# Fitting a minibinder to a helix-turn-helix domain

A protein surface that mixes aromatic rings, charged groups and exposed backbone poses a chemical problem: a binder must cover the nonpolar atoms while compensating the polar ones for the water they lose. The site considered here belongs to an HTH cro/C1-type domain-containing protein from Lactobacillales, and its partner is an 89-residue minibinder. All structures and binding effects below are computed predictions, not experimental measurements.

Target sequence: MSRIQECLIDYINNTDRTIHQISQESKINHSQLYRVASGERKNLGLQASFRLADALGVEINELREDEKDESRQ

Starting binder: GPPEEEVEIALDDAKAFVAYYRTLPRDENGRLVFSKNQMKDALYFLRDNGKPSPGPVRIPMPPVSKEDIENADEELALKFVEQLIEALQ

The two are predicted to dock like this:
Amino acid sequence: MSRIQECLIDYINNTDRTIHQISQESKINHSQLYRVASGERKNLGLQASFRLADALGVEINELREDEKDESRQ
Amino acid sequence: GPPEEEVEIALDDAKAFVAYYRTLPRDENGRLVFSKNQMKDALYFLRDNGKPSPGPVRIPMPPVSKEDIENADEELALKFVEQLIEALQ
């Protein structure tokens, strides 16, 4: 799972919040949130990432994807 | 029950929705198992995206009220989600 997908899935599984509410609070279209939830979309734009972090109640670094390949991870 | 009308959903929006909902668990009879929040979210999506805007995905649905959404109406949510998944197979 991508980091952003993990954060979103963990949030909706562990809270009483809906994707509809997250969409309203973050101003991210719910279709894009479904793409994040499914893993189809692995990144958002910078400002959308800040808005999502605020809506999920996490620091922006929680959404940060690890650097790729075996030398970095 | 209430008469059903053709609901149209844009293909890209339908695909995004189904990409998530098709991953949800099913019971031994193949019935989708989802939470009340997932039922509400499906009905919100239908309300917000199921209108006469152009889209190749068409499914018959009865009208959905605000109360149906707030009560997490399982039968309406299941009808919508299963028809949409089937339409995109």

The binder presents two helices. Helix 1 lies against target S31, Y34, R35 and A37, while helix 2 reaches target D16, T18, I19, H20, H30 and Y34. Each step applies mutations to the best binder so far, called the incumbent. Residues belong to the binder unless marked as the target's.

## Step 1: A16L

A16, in helix 1, rests against target S31 and R35. With A16L applied, predicted binding is greatly reduced. The variant has no reliable docking position, which suggests that leucine needs more room than this space offers.

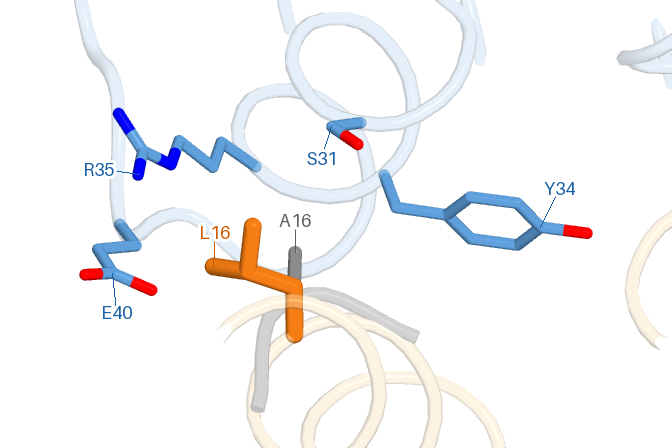
A16L beside target S31, Y34, R35 and E40, with the old side chain in gray, the new one in orange and target residues in blue. Throughout, dashed lines are the polar contacts of just the one model drawn; the text follows the consensus of the predictions, so the two can differ.

## Step 2: A19H+N37R+D41L

A19, in helix 1, grazes target S38. In helix 2, N37 and D41 both touch target T18 and hydrogen-bond to backbone: N37 at target D16, and D41 at target I19 and H20. Against the incumbent, this variant loses heavily on predicted affinity. No convincing complex forms. Leucine cannot make aspartate's hydrogen bonds, a plausible cause, though the other mutations may contribute.

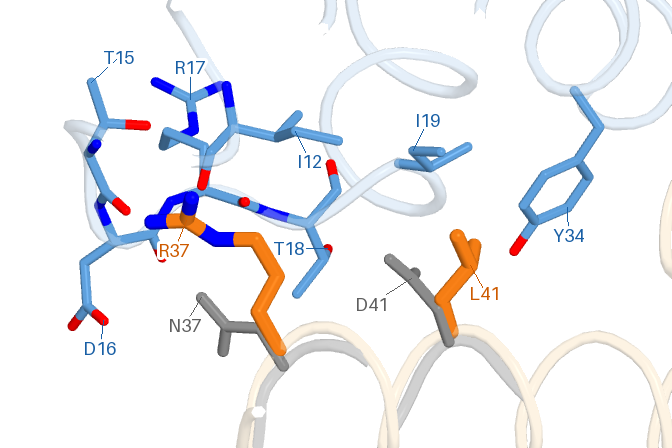
D41L and N37R, overlaid on the incumbent's pose, near target D16, R17, T18 and I19.

## Step 3: Y44I+F45I+R47W

Along helix 2, Y44 leans on target H20, F45 meets target H30 and Y34, and R47 just reaches target H20. Built from the incumbent, the variant is predicted to be the weaker binder.

I44 retains its partner, I45 keeps only target Y34, and W47 makes no lasting contact. D13 and F17 gain packing, while Y21 and D48 lose theirs. Isoleucines may cover the target's rings less well than flat aromatic side chains do.

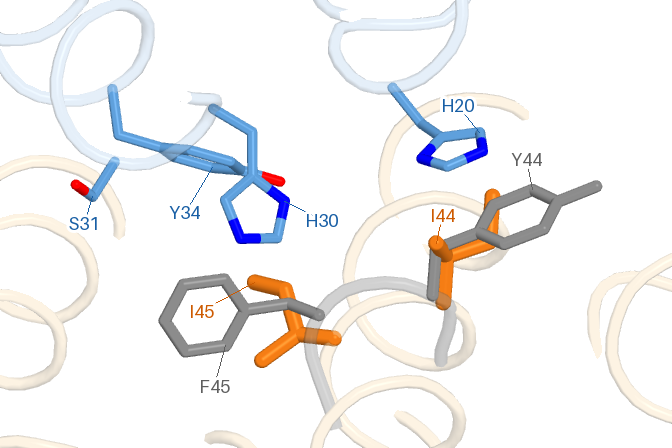
F45I and Y44I with target H20, H30, S31 and Y34.

## Step 4: A19V+Y21E+Y44E

A19 brushes target S38, while Y21 in helix 1 and Y44 in helix 2 contact target Y34 and H20, respectively. These mutations yield a binder expected to grip the target far less firmly than the incumbent. Its placement is uncertain. Replacing two rings with carboxylates probably sacrifices packing and adds a desolvation cost, but no single mutation is isolated.

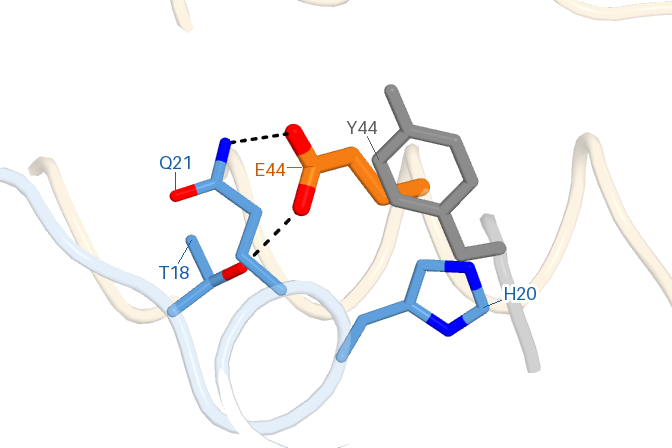
Y44E near target T18, H20 and Q21.

## Step 5: A16Q+D41F+N49I

A16 abuts target S31 and R35, D41 bonds to the target backbone, and N49, in helix 2, hydrogen-bonds to target H30. Judged against the incumbent, the combination confers sharply diminished binding in the model. No dependable pose emerges. Crowding at position 16 and lost hydrogen bonds at 41 and 49 are all possible causes.

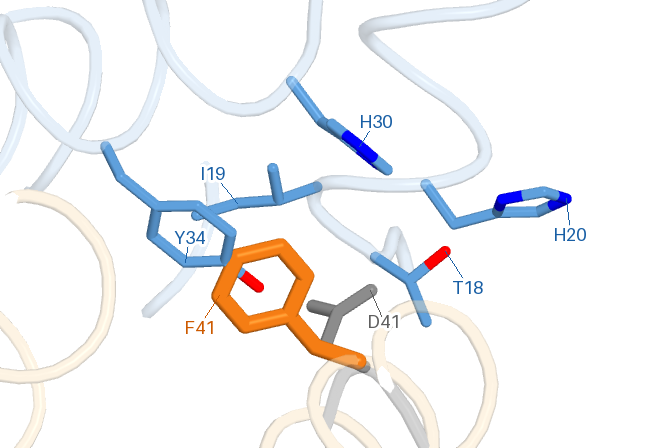
D41F, overlaid on the incumbent's pose, among target T18, I19, H20, H30 and Y34.

## Step 6: A10D+Y21L+R31N

A10 and R31 occupy loops without steady target contact, whereas Y21 touches target Y34. In predicted binding, the variant is improved, and it becomes the incumbent.

None of the new residues holds a target contact, but D13 now packs against target S31, and T23 against target S38. A small shift in fit or the more negative net charge might help. The three contributions cannot be separated.

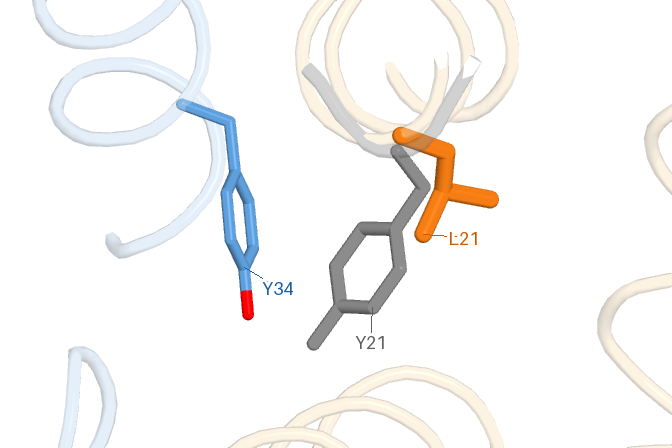
Y21L and target Y34.

## Step 7: L21F

The newly installed L21 has no steady partner on the target. With L21F applied, predicted binding is enhanced, and the mutation is carried forward. F21 reaches target Y34, while the packing just gained by D13 and T23 disappears. Phenylalanine probably helps by restoring an aromatic contact that leucine cannot supply.

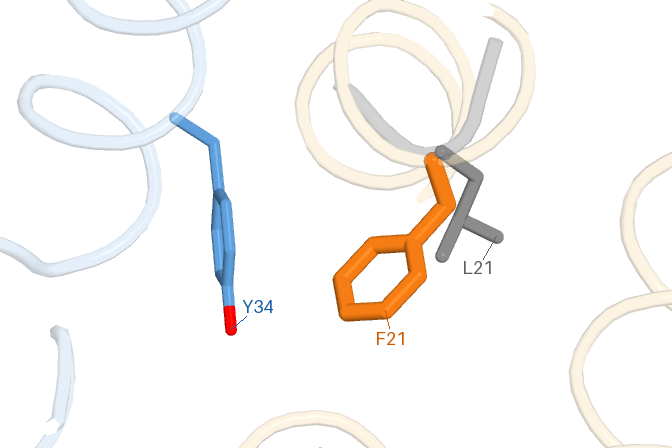
L21F and target Y34.

## Step 8: S53A

S53 lies in a loop and makes no persistent target contact. Against the incumbent, S53A loses on computed affinity. A53 also stays off the target, and F45 gains a contact with target Y34. These contacts do not explain the loss.

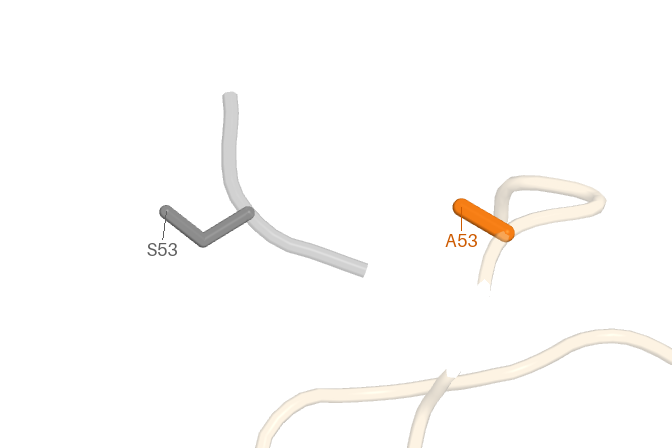
S53A, with the old binder overlaid on the new pose and no target residue near enough to draw.

## Step 9: A16G+F17L+D41N

A16 sits against target S31 and R35, its neighbor F17 against target Y34, and D41 bonds to the backbone of target I19 and H20. Relative to the incumbent, this variant is modelled as much the weaker binder. It finds no trustworthy pose. Glycine may loosen helix 1, and neutral asparagine may hold backbone NH groups less well than aspartate, but either remains an inference.

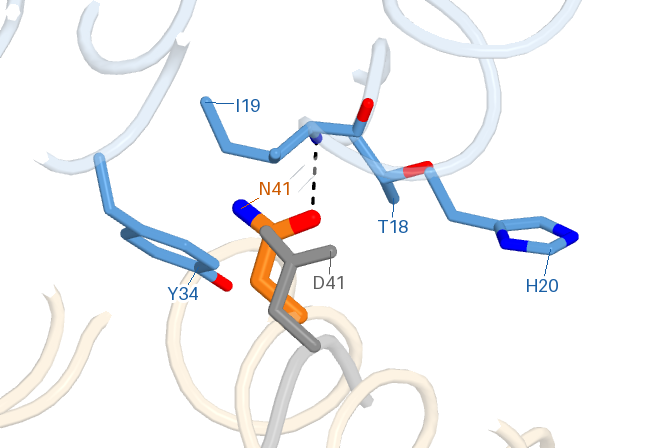
D41N with target T18, I19, H20 and Y34.

## Step 10: S35T+G50N+K66E

S35 and G50 lie in loops and K66 in helix 3, all without steady target contact. The mutations yield a binder predicted to grip the target more firmly, and all three join the incumbent. The new residues also stay off the target, so contacts offer no explanation. Altered loop conformation or overall charge could be responsible.

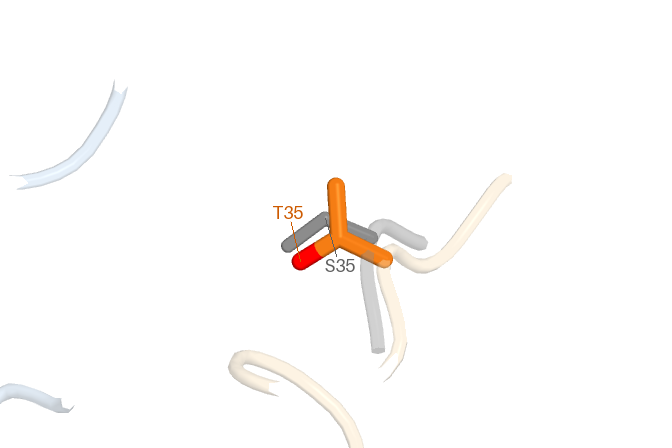
S35T, with no target residue near enough to draw.

## Step 11: D12R+A16R+F45I

D12, in helix 1, holds target R35 through a backbone hydrogen bond and a salt bridge. A16 touches target S31 and R35, and F45 spans target H30 and Y34. Judged against the incumbent, the set confers greatly diminished predicted binding. No credible complex results. Two arginines beside target R35 probably bring both repulsion and crowding, and losing the ring at 45 may add to the cost.

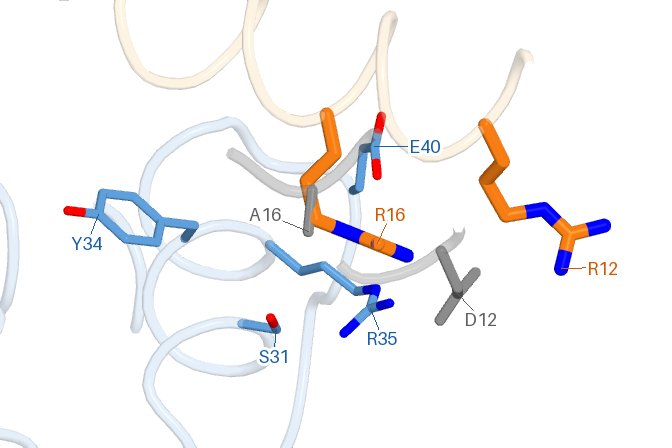
A16R and D12R, overlaid on the incumbent's pose, near target S31, Y34, R35 and E40.

## Step 12: F17Y

F17 sets its ring against target Y34. In modelled binding, the F17Y variant is severely impaired. Y17 keeps that contact, but F21 loses its own with target Y34, and N37 picks up target D16. The added hydroxyl may disturb the cluster of rings or be buried without a good partner.

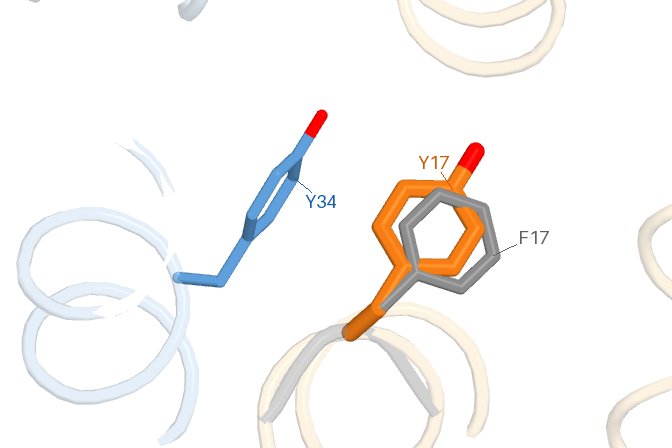
F17Y and target Y34.

## Step 13: A16V

The methyl group of A16 meets target S31 and R35. With A16V applied, binding is predicted to fall steeply. V16 touches the same pair, but D12 loses its backbone hydrogen bond to target R35, and A19 loses a contact it has acquired with target E40. Valine's extra bulk seems to wedge helix 1 away, consistent with the leucine result.

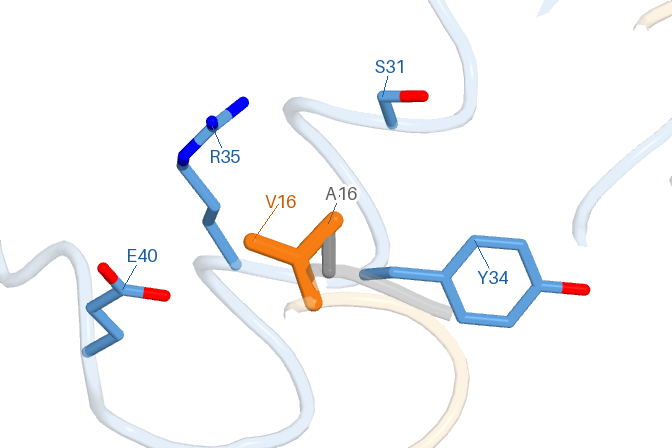
A16V with target S31, Y34, R35 and E40.

## Step 14: F17L

F17 is one of several side chains surrounding target Y34. Against the incumbent, F17L roughly ties on predicted affinity and is not adopted. L17 preserves the contact. Taken with F17Y, this suggests that nonpolar character matters more here than aromaticity. It also points toward A16G, D41N or their combined effect as the difficulty in step 9.

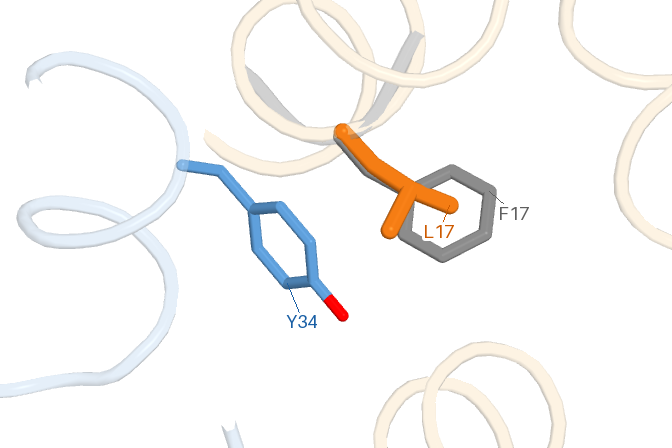
F17L and target Y34.

## Step 15: A16I+F21R+Y44H

A16 contacts target S31 and R35, F21 target Y34, and Y44 target H20. Built from the incumbent, the variant is expected to be by far the weaker binder. It cannot be placed with confidence. The earlier valine and leucine results suggest that isoleucine at 16 could suffice, so little can be inferred about the other two mutations.

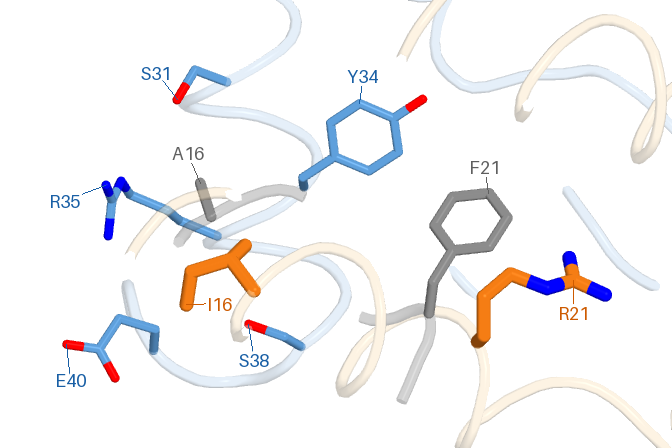
A16I and F21R near target S31, Y34, R35, S38 and E40.

## Step 16: Y20T+Y44Q+F45H

Y20, in helix 1, covers target Y34 and A37. Y44 meets target H20, and F45 meets target H30 and Y34. The mutations yield a binder computed to grip much less firmly than the incumbent. No settled pose is found, probably because three large rings give way at once to smaller, polar groups.

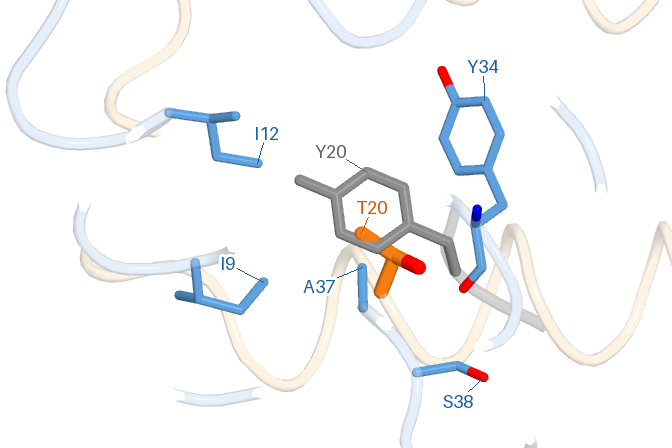
Y20T with target I9, I12, Y34, A37 and S38.

## Step 17: F45Q

F45 bridges target H30 and Y34. Judged against the incumbent, F45Q confers much poorer predicted binding. Q45 hydrogen-bonds to target H30 but packs against neither ring. The new bond apparently cannot repay the loss of buried nonpolar surface.

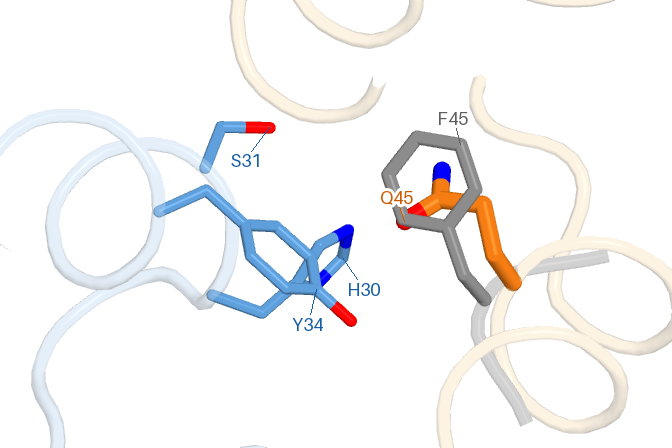
F45Q beside target H30, S31 and Y34.

## Step 18: Y44S

Y44 lies against target H20. In predicted binding, the Y44S variant is impaired relative to the incumbent. S44 still touches that histidine, and N37 gains contact with target D16. Serine presumably covers less of the histidine than tyrosine does.

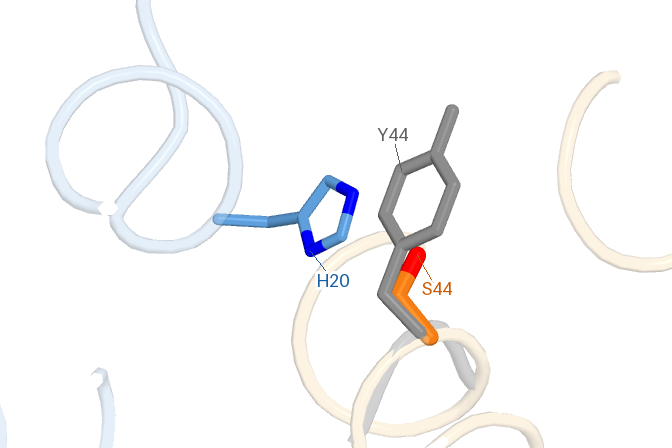
Y44S and target H20.

## The resulting design

The best design is the incumbent established in step 10, which carries A10D+Y21F+R31N+S35T+G50N+K66E. It is predicted to bind far better than the starting design, and its interface is modelled with confidence. Of the mutated residues, only F21 steadily contacts the target.

Final binder: GPPEEEVEIDLDDAKAFVAYFRTLPRDENGNLVFTKNQMKDALYFLRDNNKPSPGPVRIPMPPVSEEDIENADEELALKFVEQLIEALQ

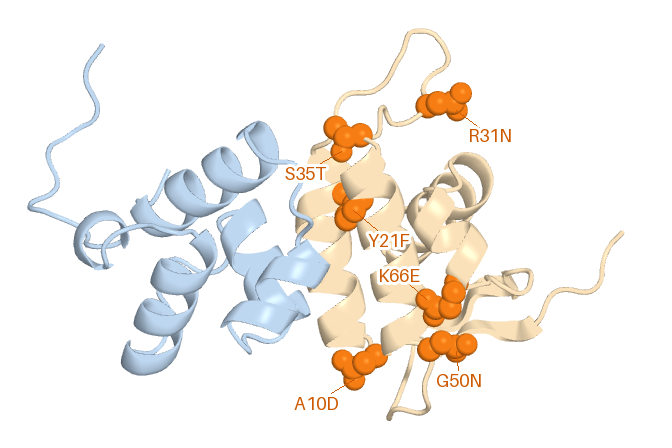
The final complex, with the target in pale blue, the binder in pale orange and side chains that differ from the start as orange spheres.

## What this target wants from a binder

The predictions favor a largely nonpolar enclosure for target Y34, built from F17, Y20, F21 and F45. Position 17 accepts phenylalanine or leucine but not tyrosine. Phenylalanine outperforms leucine at 21 and glutamine at 45, where it also covers target H30. Against target H20, tyrosine at 44 is preferred to serine. Position 16 favors alanine, since even valine appears too large beside target S31 and R35.

Polar contacts border this core: D12 with target R35, D13 with target S31, N49 with target H30, and D41 with the backbone of target I19 and H20. The favored designs retain these residues, although none of them, nor Y20, is tested alone.

The predictions argue against bulk at 16, a hydroxyl on the ring at 17, smaller polar replacements at 44 and 45 and, less certainly, positive charge beside target R35. Positions outside the interface deserve attention too, since they can move predicted affinity in either direction.